# Mutating a helical minibinder against a DUF427 protein

The target is a DUF427 domain-containing protein from Petrotogaceae, and the sequence used may be just one domain of it. The binding site is mostly loops, with small contributions from strands and helices, and it mixes charged and polar side chains with exposed hydrophobic ones.

Target sequence: MKKENVKDYPLPPKVEKVNKEVRIIFNEVEIARSSDAIRILQKNLLPVYYISKKDIKMQYLKKTERHTTCEYKGVADYFNIEVNGKTAENAAFYYPNPKKGFEGIENYISFYPAKMDACYVGNEKVDSKIGLFTGEWATSEVEIPERLKR

Starting binder, 77 residues: NEEEDEMEIKSIRTRAENVLDDFMELLKKGKLTKEVTEDFEFAIKSLQEFAEEYDGDQDLYELIKRILEIFQYELNQ

Folding the sequences together gives this model.
Amino acid sequence: MKKENVKDYPLPPKVEKVNKEVRIIFNEVEIARSSDAIRILQKNLLPVYYISKKDIKMQYLKKTERHTTCEYKGVADYFNIEVNGKTAENAAFYYPNPKKGFEGIENYISFYPAKMDACYVGNEKVDSKIGLFTGEWATSEVEIPERLKR
Amino acid sequence: NEEEDEMEIKSIRTRAENVLDDFMELLKKGKLTKEVTEDFEFAIKSLQEFAEEYDGDQDLYELIKRILEIFQYELNQ
Repeated sequence: MKKENVKDYPLPPKVEKVNKEVRIIFNEVEIARSSDAIRILQKNLLPVYYISKKDIKMQYLKKTERHTTCEYKGVADYFNIEVNGKTAENAAFYYPNPKKGFEGIENYISFYPAKMDACYVGNEKVDSKIGLFTGEWATSEVEIPERLKR
Repeated sequence: NEEEDEMEIKSIRTRAENVLDDFMELLKKGKLTKEVTEDFEFAIKSLQEFAEEYDGDQDLYELIKRILEIFQYELNQ
């Protein structure tokens, strides 16, 4: 058995520990590196990876006024990523007050792979052309859903 | 089950709104290219297909349709 299938992911979404190192690169800087990452699995979506705040160079993250609501997780707050004069706008998000059942994500931040120069899960670079602006992380561990194939 | 479907429909709506917001930000800054706009269009069409698995409500369908009309308009500029 070689690949996960998103149709097998649960509802409500499941929070799962990641046994691989996750890294985020923007404008030649490694802004995050963690062996304490989690991922959230939701039926019919590719996984979304989250990194513990303790493993993020938070000086590069600047809060914005953007908020969105997830019916499962609560209200997300957003950050710009600003590194050496370059900015990725609203490129990361987190849930400062998660809904019941999701308390464990309070101190974790997710990044949009399409807005970073690279995101890695272990030694694999996330394919940022899949999922694009939806925050889904495409790796070889997961069968790419048909809706995401061009 | 209908409760899970309703929550997924709201999730898809939020994702579609986020895509539109990102698009509008680039439009405001004069940073849209044809290629970027096509990527946004693809993202919305992917969400439309996702919504079809949940018998999406009419309001979600209309929102996605309006977003696609905006993107198509910008592609023709």

All structures and binding effects here come from computation, not from measurement. Each step tests one mutation on the baseline, meaning the best design so far.

## 1. D22L

D22L ranks far worse than the starting design. In the binder's first helix, Asp22 forms salt bridges with the target's Arg66 and Lys115. Leucine can make neither, which probably contributes, but the variant has no reliably predicted pose to inspect.

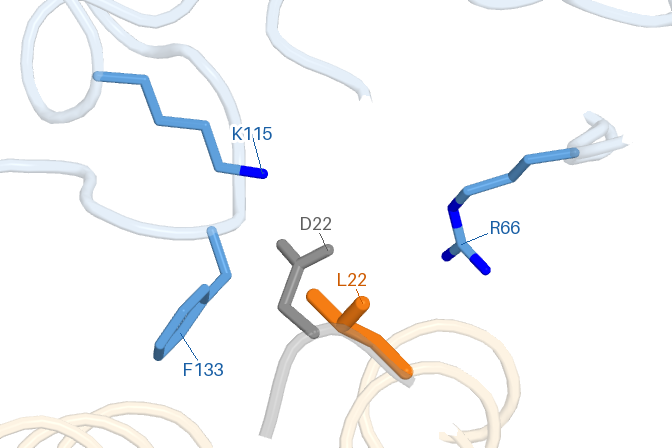
D22L near target Arg66, Lys115 and Phe133, with the old side chain gray, the new one orange and target residues blue. The close-ups each come from a single predicted structure, whose polar contacts are dashed; only those that persist from model to model count as bonds in the text.

## 2. S46V

S46V is predicted to diminish binding. Ser46, in the second helix, hydrogen-bonds to the target's Arg147, including its backbone. Valine instead rests against target Leu132 and Leu148, while several first-helix contacts shift. A branched, nonpolar side chain seems a poorer fit here, so serine stays.

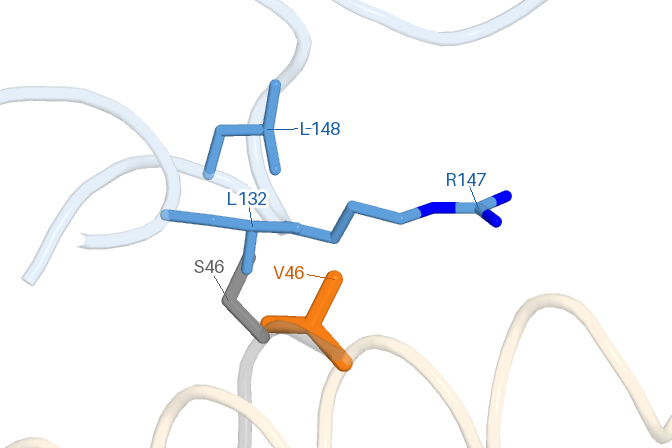
S46V with target Leu132, Arg147 and Leu148.

## 3. E53D

With E53D, predicted binding is sharply reduced. Glu53, in the second helix, hydrogen-bonds to the target's Asn44. Aspartate keeps the charge but is one methylene shorter, so it may fall short of that partner. The variant's placement is too uncertain to confirm this.

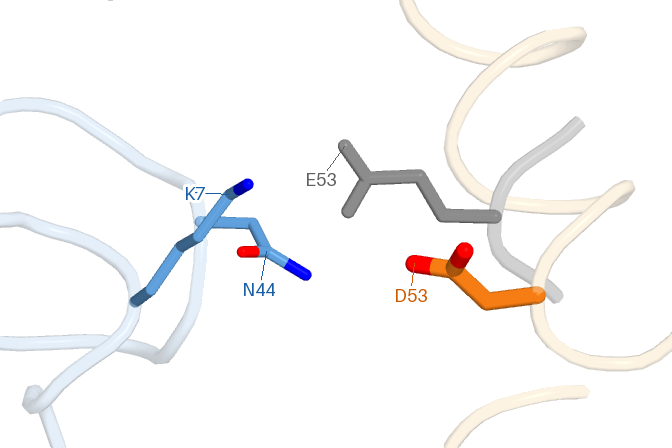
E53D with target Lys7 and Asn44.

## 4. Y61D

Y61D ranks better and becomes the baseline. Position 61 lies in the third helix, and neither residue makes steady contact with the target. Elsewhere, binder Thr14 settles against target Thr68, and binder Glu25 gains a salt bridge to target Arg66. Binder Asn18 gains a hydrogen bond to target Tyr112 while losing its backbone bond to Arg66. The benefit appears indirect, and the contacts don't reveal how it arises.

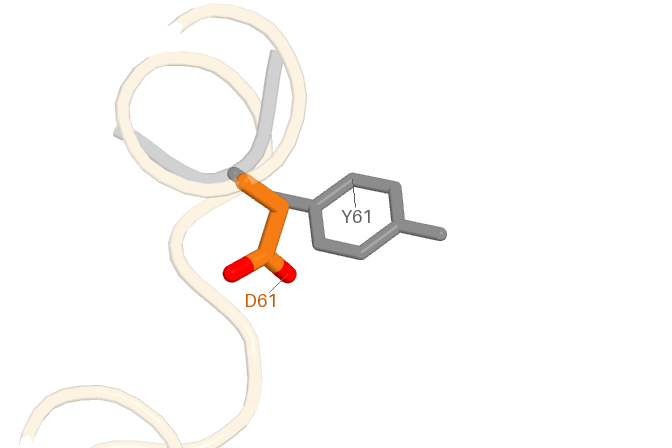
Y61D, with no target residue close enough to draw.

## 5. V36L

V36L leaves predicted binding essentially unchanged. Neither valine nor leucine at this second-helix position touches the target consistently, so the extra carbon has little to offer. The baseline keeps valine.

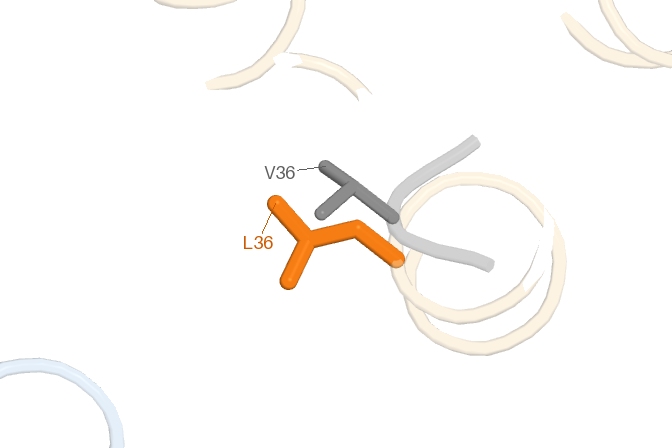
V36L, with no target residue near enough to show.

## 6. T14N

T14N is inferior by the score. Asparagine preserves this first-helix position's hydrogen bond to the backbone of target Thr69, but loses the packing against target Thr68. Binder Asn18 also loses its bond to target Tyr112 and rearranges its contacts with Arg66. Threonine probably suits the spot because it offers both a hydroxyl and a methyl group.

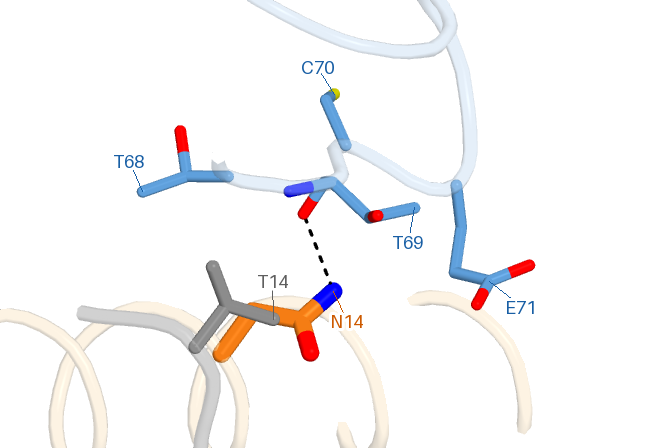
T14N with target Thr68, Thr69, Cys70 and Glu71.

## 7. D22Y

D22Y ranks worse than the baseline. Tyrosine hydrogen-bonds to target Lys115 and lies against both it and Phe133, but the two salt bridges are gone. Binder Thr14 also loses its hold on target Thr68 and Thr69. The new contacts apparently repay only part of the loss.

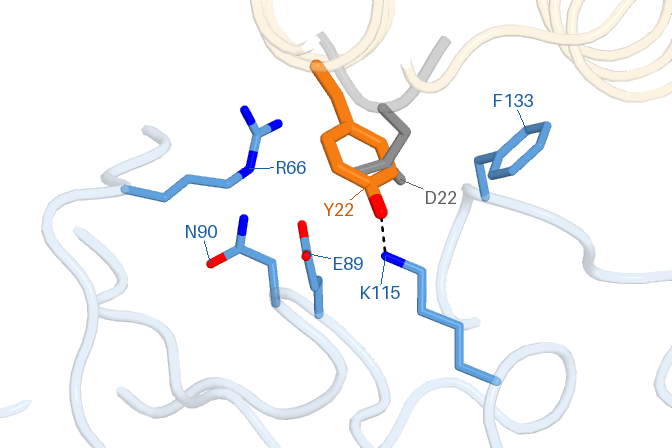
D22Y with target Arg66, Lys115 and Phe133 among its neighbors.

## 8. D39S

D39S is predicted to diminish binding greatly. Asp39, in the second helix, forms salt bridges with the target's Lys129 and Arg150 and touches Leu132. Serine keeps the Leu132 contact and hydrogen-bonds to Arg150, yet it has no charge. This basic patch likely needs a carboxylate.

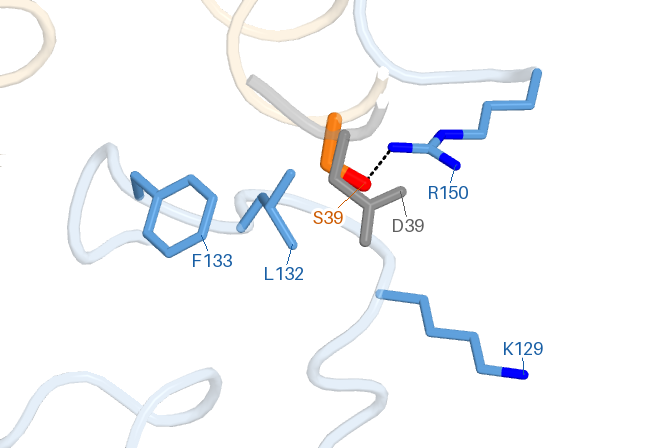
D39S with target Lys129, Leu132, Phe133 and Arg150.

## 9. S46F

S46F is far inferior by the score. Serine sits against target Arg147 and hydrogen-bonds to it, whereas the phenylalanine variant cannot be placed with confidence. Crowding by the large ring is a plausible cause, though an unconfirmed one.

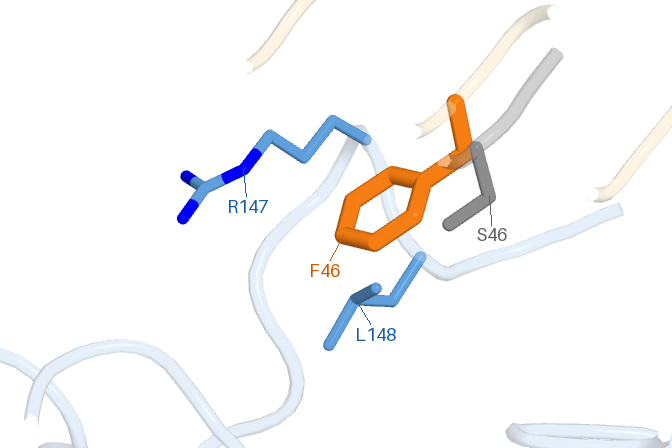
S46F with target Arg147 and Leu148.

## 10. L47P

Predicted binding is greatly reduced by L47P. Leu47 packs against the target's Thr134 from within the second helix. Proline lacks a backbone NH and tends to kink helices, so it may disturb this whole binding face. No dependable pose emerges for the variant.

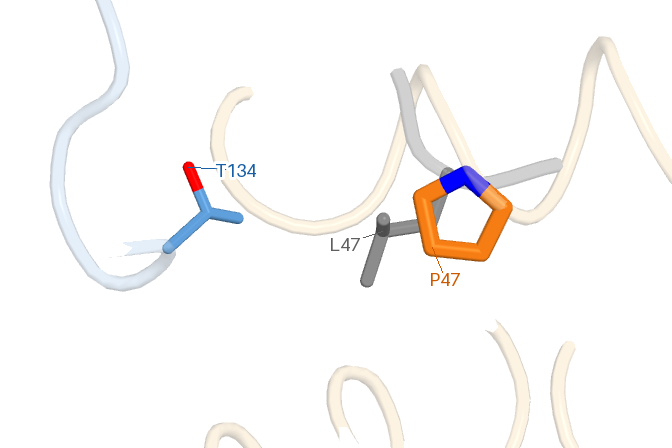
L47P laid onto the earlier design's pose, beside target Thr134.

## 11. D22W

For D22W, predicted binding is about unchanged. Tryptophan gives up both salt bridges but packs against target Tyr112, Lys115 and Phe133, and binder Asp21 picks up a salt bridge to Arg66. Binder Thr14 and Asn18 lose some contacts. The broad ring and the substitute charge pair may together compensate in a way that leucine and tyrosine do not. With no clear gain, Asp22 stays.

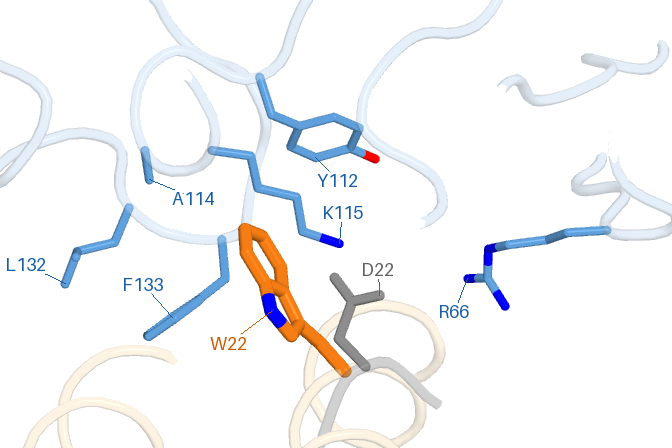
D22W with nearby target residues including Arg66, Tyr112, Lys115 and Phe133.

## 12. E8Q

E8Q is predicted to boost binding, and it joins Y61D in the baseline. Glu8, in the first helix, touches target Leu11 and hydrogen-bonds to Gln42 and Tyr72. Glutamine keeps the first two contacts and trades the Tyr72 bond for one to the backbone of target Lys43. Its amide can donate hydrogen bonds, unlike a carboxylate, which probably suits this loop.

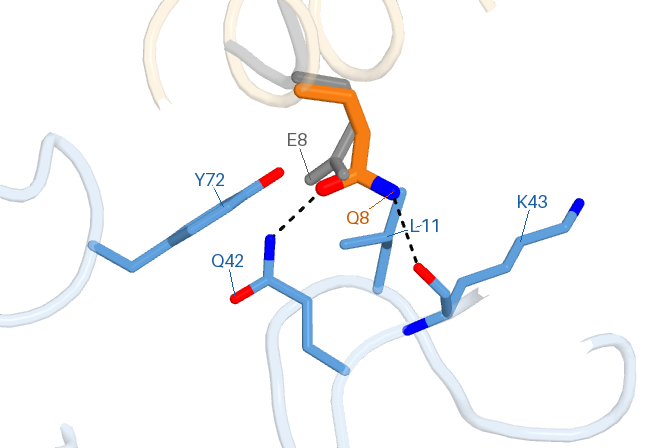
E8Q with target Leu11, Gln42, Lys43 and Tyr72.

## 13. A43S

A43S is superior by the score and is carried forward. Ala43, in the second helix, simply rests against target Leu132, while serine hydrogen-bonds to the backbone of target Phe133. The hydroxyl seems to satisfy a polar backbone group while adding little bulk. The gain comes even though binder Ser46 loses its hydrogen bonds to target Arg147.

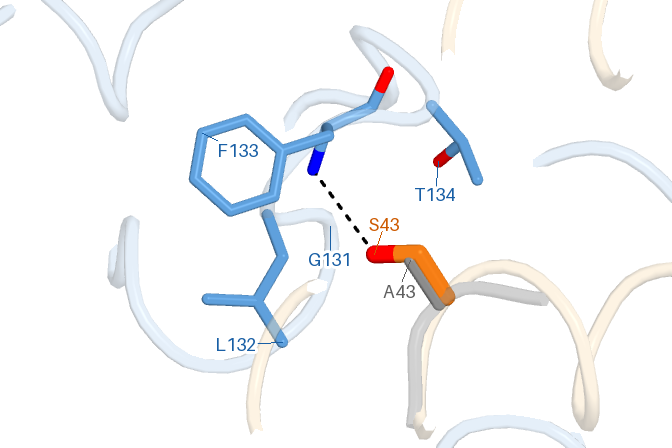
A43S with target Gly131, Leu132, Phe133 and Thr134.

## 14. S46D

S46D ranks far worse. Serine now only packs against target Arg147, whereas aspartate forms a salt bridge with it and also touches Leu148. However, binder Thr14, Asn18 and Glu25 each lose a contact. All three replacements tried here are larger than serine, which suggests that extra bulk disturbs how the binder sits.

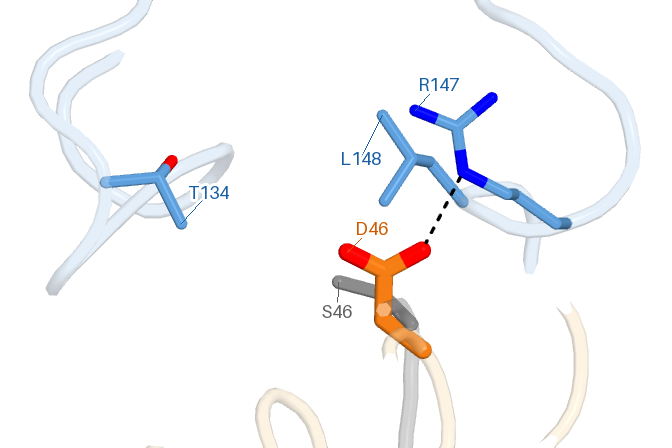
S46D with target Thr134, Arg147 and Leu148.

## 15. D21E

D21E ranks about level with the baseline. Asp21, in the first helix, only grazes target Arg66, and the longer glutamate reaches it to form a salt bridge. Since binder Asp22 and Glu25 already pair with that arginine, a third acid may add little. The mutation is not kept.

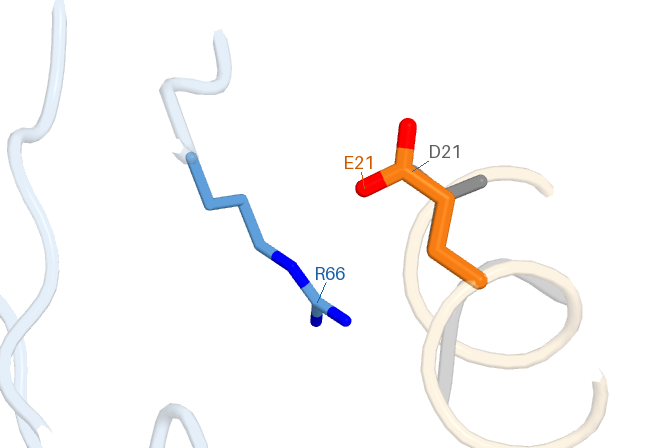
D21E with target Arg66.

## 16. D22L

Repeated on the current baseline, D22L again greatly reduces predicted binding. This time there is a pose to examine: leucine touches target Phe133 but loses the salt bridges to Arg66 and Lys115. Binder Thr14 and Asn18 lose contacts too, although Ser46 regains its bonds to target Arg147. One hydrophobic contact seems a poor exchange for two charge pairs.

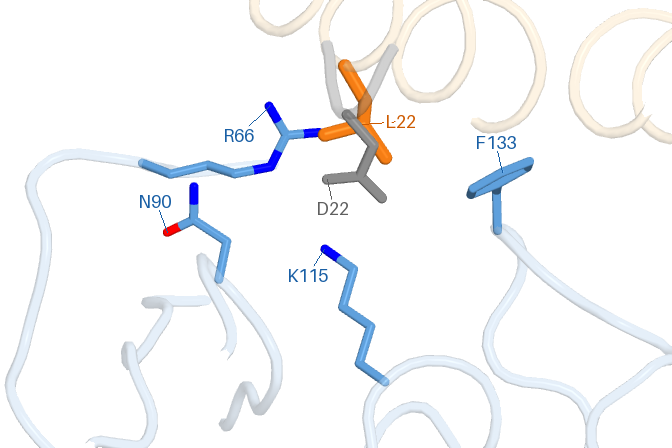
D22L with target Arg66, Asn90, Lys115 and Phe133.

## 17. S11T

S11T ranks worse. Ser11, in the first helix, hydrogen-bonds to target Gln42. Threonine keeps that bond and adds one to Glu71, and binder Ser46 recovers its bonds to target Arg147. But binder Thr14 loses target Thr68 and Thr69, and binder Arg15 loses target Leu45. The added methyl may nudge the helix out of position.

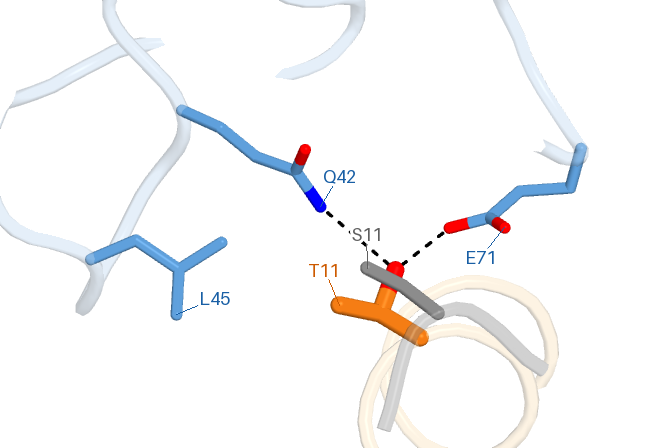
S11T with target Gln42, Leu45 and Glu71.

## The resulting design

The best design combines Y61D, E8Q and A43S. It ranks far better than the start, and its interface is predicted with confidence.

Final sequence: NEEEDEMQIKSIRTRAENVLDDFMELLKKGKLTKEVTEDFEFSIKSLQEFAEEYDGDQDLDELIKRILEIFQYELNQ

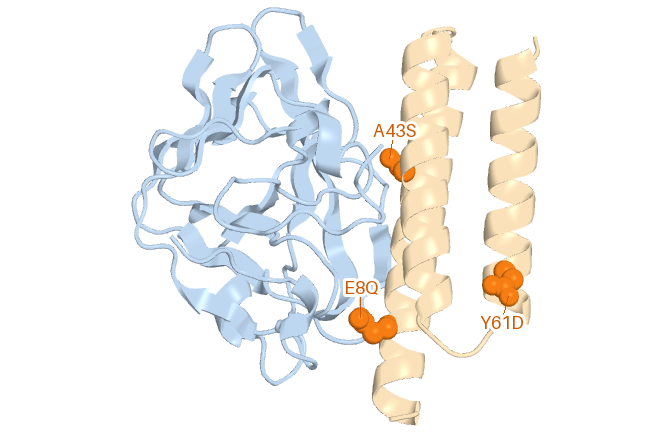
The final complex, with the target pale blue, the binder pale orange and side chains that differ from the start as orange spheres.

## What this target wants

The predictions favor acidic binder residues facing the target's two basic patches: Asp22 for Arg66 and Lys115, and Asp39 for Lys129 and Arg150. Tryptophan is a roughly equal alternative at 22, while tyrosine and especially leucine fare worse.

They also favor well-fitted polar groups along the target's backbone, with binder Gln8 at Lys43, Thr14 at Thr69 and Ser43 at Phe133. Small serines are preferred at binder positions 11 and 46, and the longer glutamate at 53, opposite target Asn44. Away from the interface, aspartate beats tyrosine at 61 for unclear reasons.

Hydrophobic contact comes from binder Val19 and Phe40 on target Phe133, binder Phe42 on target Leu132 and Leu148, and binder Phe50 on target Leu45, though none of these is tested by mutation. Binder Leu47 adds packing on target Thr134.

The predictions argue against proline at 47, losing the charge at 39, shortening 53, and enlarging 11 or 46. An added hydrogen bond or salt bridge is not enough by itself, especially when contacts around binder Thr14 and Asn18 are lost along the way.